# A minibinder against allograft inflammatory factor 1

A tyrosine is the only aromatic residue at this site on allograft inflammatory factor 1. It sits on a helix among isoleucines and methionines, with charged loops at either end.

Target sequence: MNPQGGKAYGALKVQQEELLDSLNKEFLESPKYSTDEDLAEKLELFKKKYMEFDLNAQGDIDIMALKRMLEKLGAAKTHLELKKMITEITGGMRETINYRDFVSMMLGKRSAILKIILMYEKMKEKEELPTGPAPKRTVADLP

Starting minibinder, 64 residues: SERERRRRLLRKRIRIFEELAEEARTKEDREAALKIYRKFIARLGEEEYREASGDFEEFKRRFQ

Computed backbone of the complex, before any changes:
Amino acid sequence: MNPQGGKAYGALKVQQEELLDSLNKEFLESPKYSTDEDLAEKLELFKKKYMEFDLNAQGDIDIMALKRMLEKLGAAKTHLELKKMITEITGGMRETINYRDFVSMMLGKRSAILKIILMYEKMKEKEELPTGPAPKRTVADLP
Amino acid sequence: SERERRRRLLRKRIRIFEELAEEARTKEDREAALKIYRKFIARLGEEEYREASGDFEEFKRRFQ
Repeated sequence: MNPQGGKAYGALKVQQEELLDSLNKEFLESPKYSTDEDLAEKLELFKKKYMEFDLNAQGDIDIMALKRMLEKLGAAKTHLELKKMITEITGGMRETINYRDFVSMMLGKRSAILKIILMYEKMKEKEELPTGPAPKRTVADLP
Repeated sequence: SERERRRRLLRKRIRIFEELAEEARTKEDREAALKIYRKFIARLGEEEYREASGDFEEFKRRFQ
């Protein structure tokens, strides 16, 4: 459910962000990622990207939040495909993606489909390379 | 120069897609990464597109 009241919604979002800030602090202190340069900058971007999803009450990305995000990005997926994506990211242990799963996906050496889509969208936001007239060589939609 | 800046930026962005493809766990994920790489270079101006298309085909062959 997506509450429409500004006060209640704002309080929930502040709580969610505070929890993610706490998790990011834990990641910054973790030896697992100690060699990752710019880790603090990356974690801040991951938090912002994660919060763009319609997080459920537990602060996790469920299948409907994933579906809605991918529809927004023009990468709509079937229910079976969405389940496969979640399984890929969580290792099959959960039916929702939590923030630890999300960070592990984004920093890891295995390129999940969701990571690939999100990285493409990130590059569209930073700096666009100039293009000529409308391209005549259209490529199919996102995977 | 502006031309050099654009080439450096292009190379950096292409390297990201190459890494996504190299690190893909399954054939399906690799094809997804290659598709996004192609989609990115399709947005370039004609001269850069021509050069990047050659690089893409060469990169793709390394996975055959």

All structures and outcomes here came from computational predictions, and none was measured. Each variant was compared with its parent, the best design up to that point. Residues numbered up to 64 below are the binder's, and higher numbers are the target's.

## Helices 1 and 2 and their connecting loop

Leu20His put a polar ring on binder helix 1. The starting design had no reliable placement on the target, so Leu20 had no assignable contacts. The variant ranked worse and also failed to settle, leaving no structural explanation.

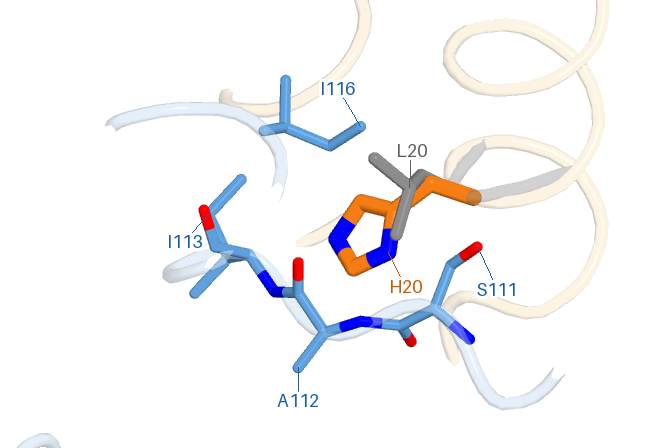
Leu20His near target Ser111, Ile113 and Ile116, with the parent overlaid on the new pose, the old side chain gray, the new one orange and target residues blue. Only one of the repeated predictions is pictured each time, with dashes for its possible hydrogen bonds; a bond that most other predictions lack is treated as absent in the text.

Arg13Tyr + Ala42Arg changed helices 1 and 2, again at positions with no known partners. The calculation disfavored the pair. The docking stayed uncertain, and neither mutation could be blamed alone.

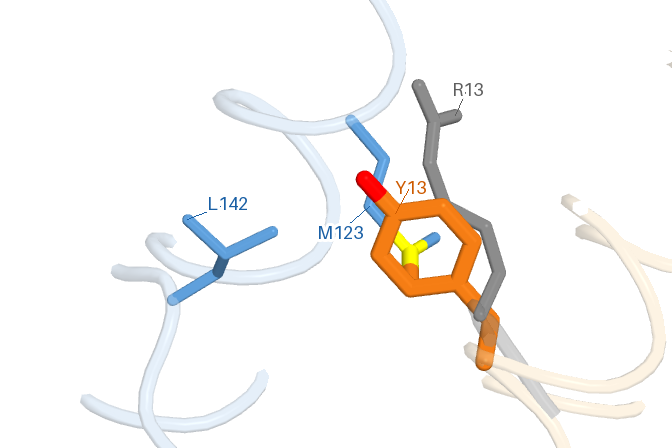
Arg13Tyr near target Met123 and Leu142, with the parent overlaid on the new pose.

Arg25Glu reversed a charge in the connecting loop, whose contacts were still undefined. Predicted binding was about the same, and the parent was retained. Glu25 formed a salt bridge with target Arg110, but this pairing brought no evident advantage.

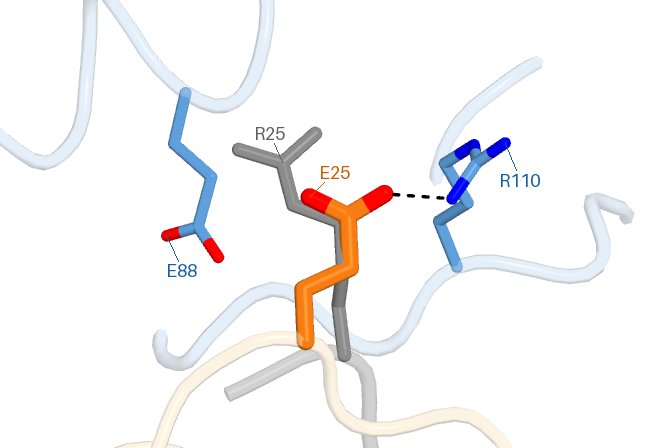
Arg25Glu with target Glu88 and Arg110.

Glu23Asn replaced an acid late in helix 1, also without defined contacts, with a shorter, neutral amide. This variant was predicted to bind better and became the parent. Asn23 lay against target Lys109, and its smaller size may have let the helix end approach that loop.

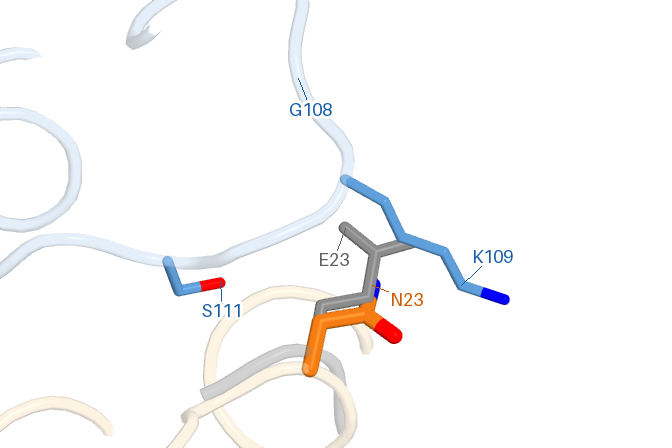
Glu23Asn with target Gly108, Lys109 and Ser111.

## Around target Ile116 and Ser111

Asp29Tyr put a large ring on helix 2, where the aspartate had been close to the like charge of target Glu88. It ranked worse. The binder lost its defined placement, suggesting that the bulk cost more than removing the repulsion gained.

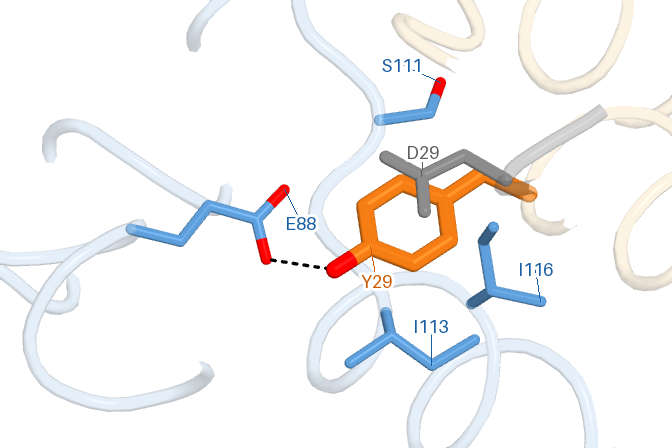
Asp29Tyr with target Glu88, Ser111, Ile113 and Ile116.

Ile36Val trimmed one carbon from a helix 2 residue that touched target Ile116, Tyr120, Leu142 and Pro143. The result was expected to be a far stronger binder and was carried forward. Val36 kept only Ile116 and Tyr120, while binder Glu28 gained contact with Ile113. The smaller hydrophobic side chain probably let helix 2 sit more snugly.

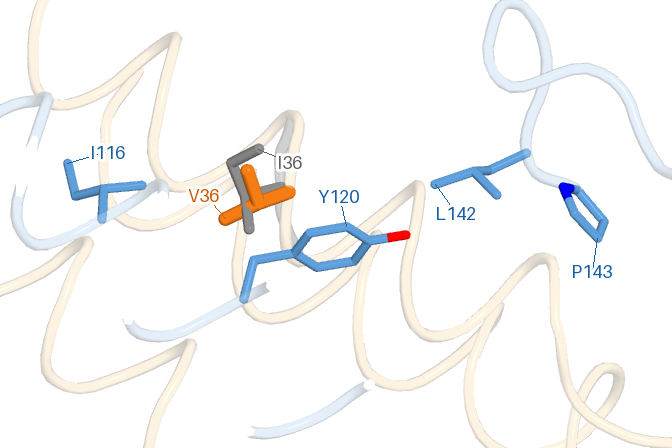
Ile36Val with target Ile116, Tyr120, Leu142 and Pro143.

Leu20Val shortened a residue that rested against target Lys115, Ile116 and Met119 and made a backbone hydrogen bond to Ser111. It ranked far worse. No dependable pose remained, perhaps because valine lacks leucine's reach and, branching next to the backbone, suits a helix less well.

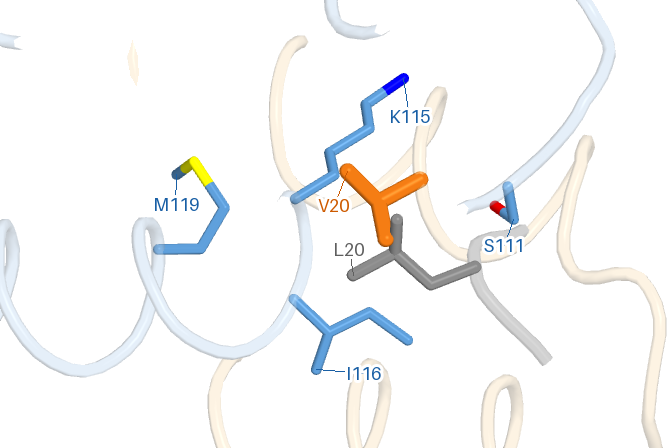
Leu20Val with target Ser111, Lys115, Ile116 and Met119.

Asp29Ser + Phe63Leu removed the acid near target Glu88 and changed a helix 3 residue with no lasting target contact. The calculation favored the pair, which became the parent. Ser29 only grazed Glu88, Ser111, Ile113 and Ile116, and Leu63 stayed out of the interface. Binder Ala32 met Ile116, while Glu28 left Ile113. Relieving repulsion without adding bulk would explain the contrast with tyrosine, although neither mutation was tested alone.

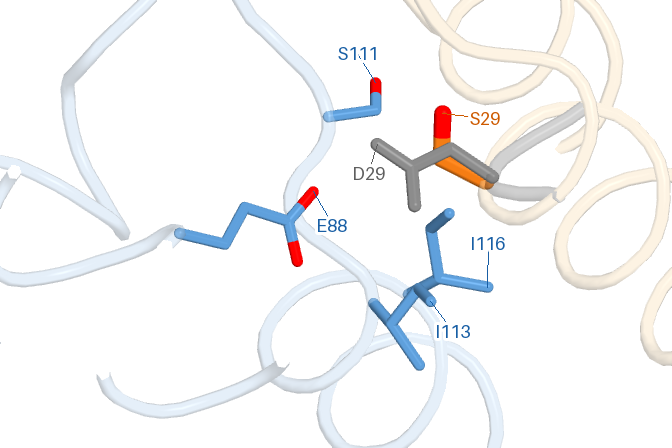
Asp29Ser with target Glu88, Ser111, Ile113 and Ile116.

## The flanks and the target's C-terminal stretch

In Asn23Gly + Tyr49Arg, the asparagine had touched target Lys109 and shared a backbone hydrogen bond with Ser111, while the helix 3 tyrosine had leaned on Arg137. The ranking was essentially unchanged, so the parent stayed. Gly23 kept only the hydrogen bond, Arg49 found no steady partner, and binder Lys39, Phe40 and Ala42 lost contacts with Val139, Tyr120 and Arg137, respectively. The contacts did not explain why these losses were tolerated.

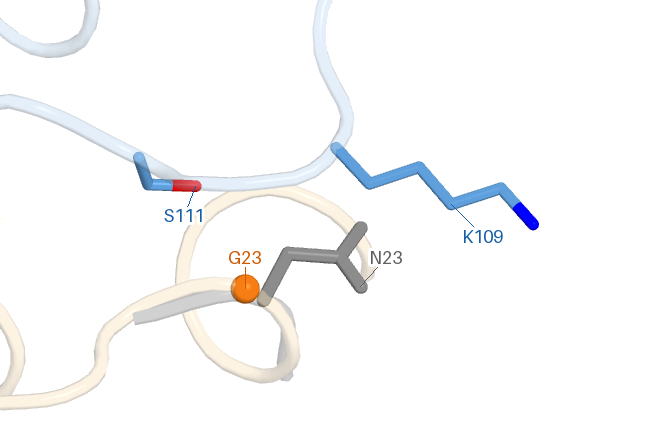
Asn23Gly with target Lys109 and Ser111.

Leu9Ile + Arg38Val altered a helix 1 contact with target Glu128 and a helix 2 contact with Val139. The variant was predicted to bind far worse. Neither new residue held on to the target, and the binder shifted. Phe17 gained Ile116 and Met119, and Leu20 moved against Ser111, but Leu20 and Val36 left Ile116, and Arg13 no longer lay against Lys126. Losing that central packing may have mattered, though either mutation could have caused the shift.

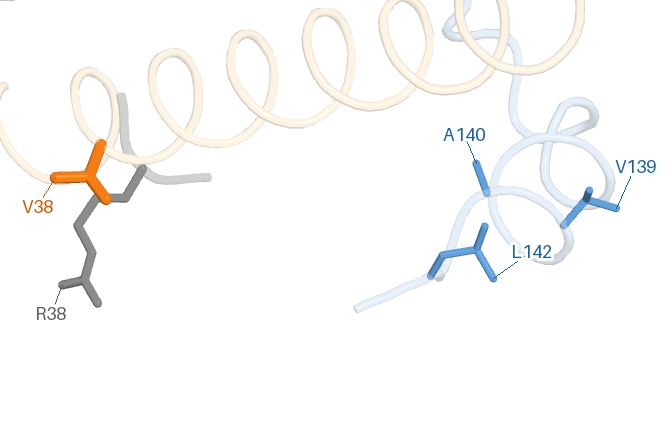
Arg38Val with target Val139, Ala140 and Leu142.

Ala33Asn + Lys39Ile changed helix 2 where the alanine touched target Ile116 and the lysine spanned Tyr120 and Val139. The calculation strongly disfavored it. The binder could no longer be placed reliably. A larger polar group may have fitted poorly against Ile116, or isoleucine may have been a poor substitute for lysine's long, flexible chain.

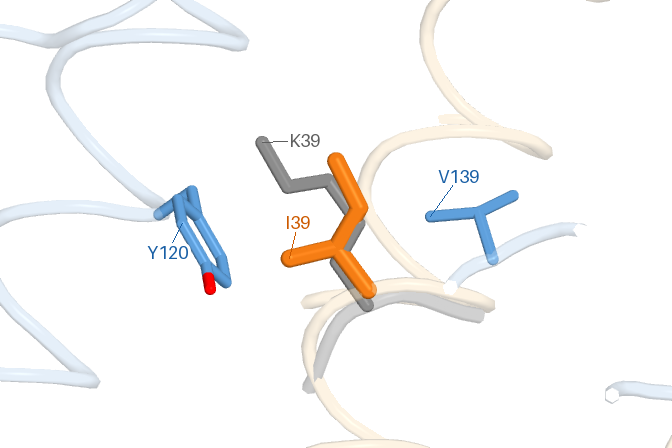
Lys39Ile with target Tyr120 and Val139, the variant overlaid on the parent's pose.

Leu44Met changed a loop residue whose backbone hydrogen-bonded to target Arg137. It ranked about level with the parent and was not kept. The pose shifted, leaving Met44 without a stable contact. Binder Arg43 gained Tyr120, perhaps offsetting the loss of Arg13's packing against Lys126, Lys39's against Val139, and Ala42's bond to Arg137.

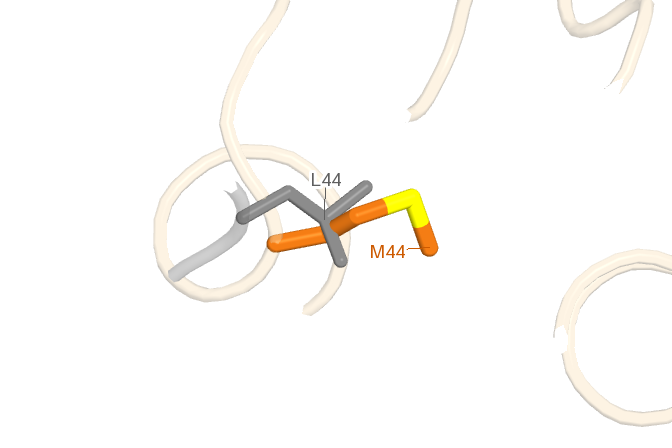
Leu44Met, with the parent overlaid on the new pose and no target residue near enough to draw.

## Along the target helix bearing Tyr120

Val36Ser put a small polar residue where valine touched target Ile116 and Tyr120. A weaker binder was predicted. Ser36 retained only Tyr120, suggesting that this position needed enough hydrophobic bulk to reach Ile116 too.

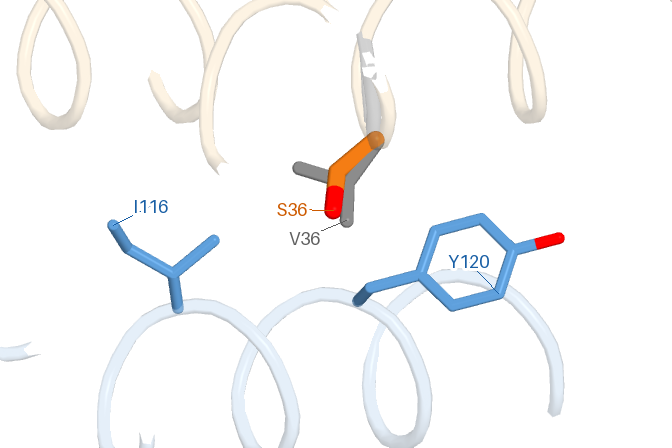
Val36Ser with target Ile116 and Tyr120.

Arg13Asn + Val36Ala shortened the same valine along with an arginine that lay against target Met123 and Lys126 and hydrogen-bonded to the latter's backbone. The pair ranked worse. Asn13 kept only Met123 and Ala36 only Tyr120, although binder Ala42 gained Leu142. Lost reach at either position could account for the result.

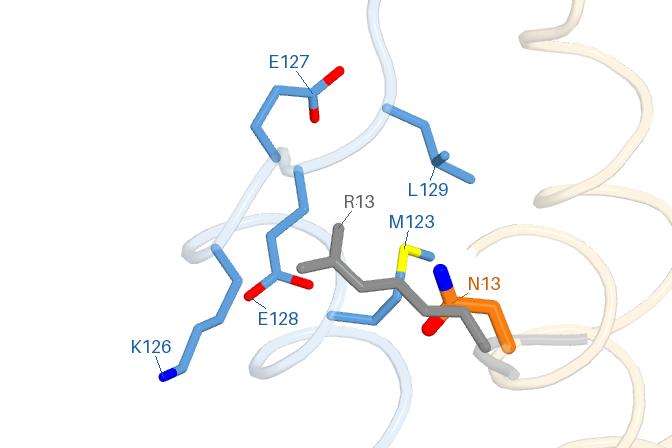
Arg13Asn with target Met123, Lys126, Glu127, Glu128 and Leu129.

Leu20Val was tried again in the current parent, where leucine still touched target Lys115, Ile116 and Met119. Once more it was expected to be a far weaker binder. This time a pose persisted, with Val20 keeping Ile116, Met119 and the Ser111 bond but missing Lys115. Binder Lys39 lost Val139, and Ala42 and Leu44 lost their bonds to Arg137, suggesting that a local misfit spread across the interface.

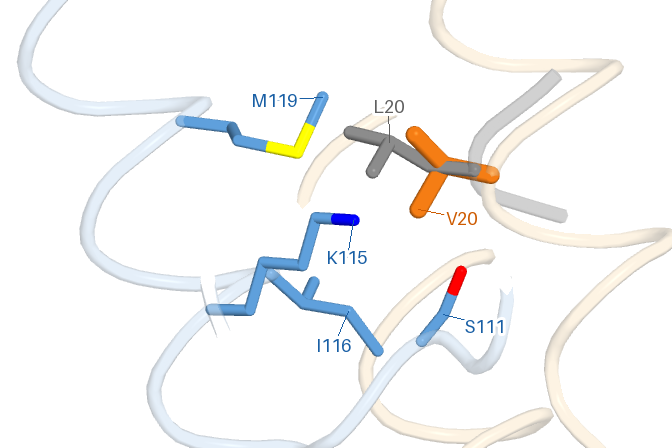
Leu20Val with target Ser111, Lys115, Ile116 and Met119.

Leu20Ser + Lys39Leu replaced that leucine and the lysine lying across target Tyr120 and Val139. The variant was predicted to bind worse. Ser20 kept only its backbone bond, Leu39 kept only Tyr120, and binder Leu44 gained Leu129. Lost hydrophobic packing was a likely cause. The drop was smaller than with Leu20Val, so valine's branching may have mattered as well as its length, though the second mutation clouded the comparison.

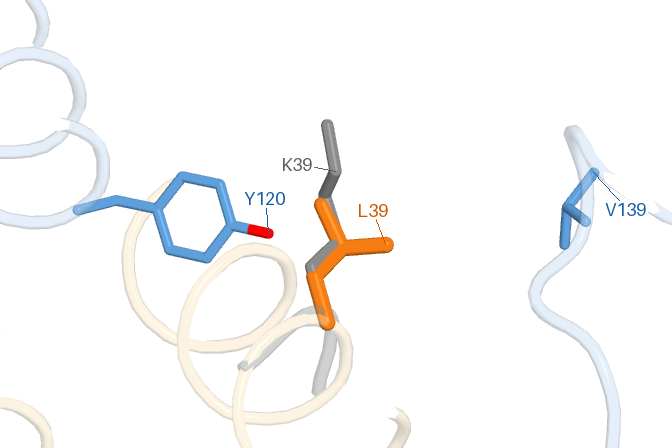
Lys39Leu with target Tyr120 and Val139.

## The whole interface

The best design carried Glu23Asn + Asp29Ser + Ile36Val + Phe63Leu. It ranked far better than the start and had a confidently predicted interface.

Final sequence: SERERRRRLLRKRIRIFEELAENARTKESREAALKVYRKFIARLGEEEYREASGDFEEFKRRLQ

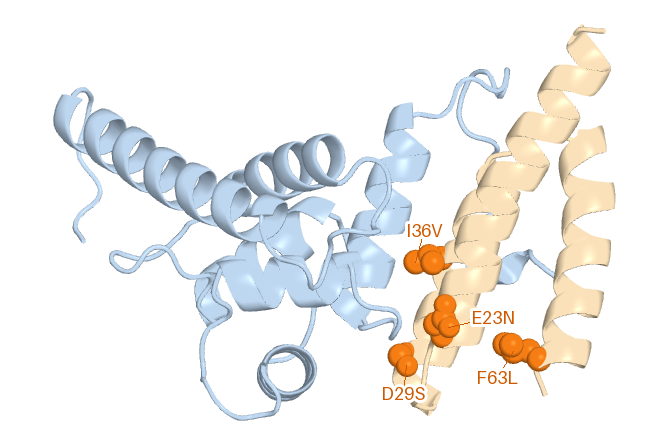
The final complex, with the target pale blue, the binder pale orange and side chains that differ from the start as orange spheres.

The predictions favored a binder that covered target Ile116, Met119, Tyr120 and Met123 with a hydrophobic face, here Ile16, Phe17, Leu20, Ala32, Ala33, Val36 and Phe40. Leucine was preferred at position 20. At position 36, valine outranked both the larger isoleucine and the smaller, polar serine. Small, neutral residues appeared to suit position 23, beside the Lys109 loop, and position 29, near Glu88.

Around this core, long binder side chains reached outward: Arg13 to Lys126, and Arg38 and Lys39 to Val139. Their value, like that of Leu9 and Ala33, was inferred only from paired mutations. The salt bridges from Arg5 to Glu128, Arg43 to Glu127 and Glu46 to Arg137 were modelled but never probed by mutation. The calculations argued against shortening Leu20, placing a bulky ring at position 29, or making changes that gave up the packing around target Ile116.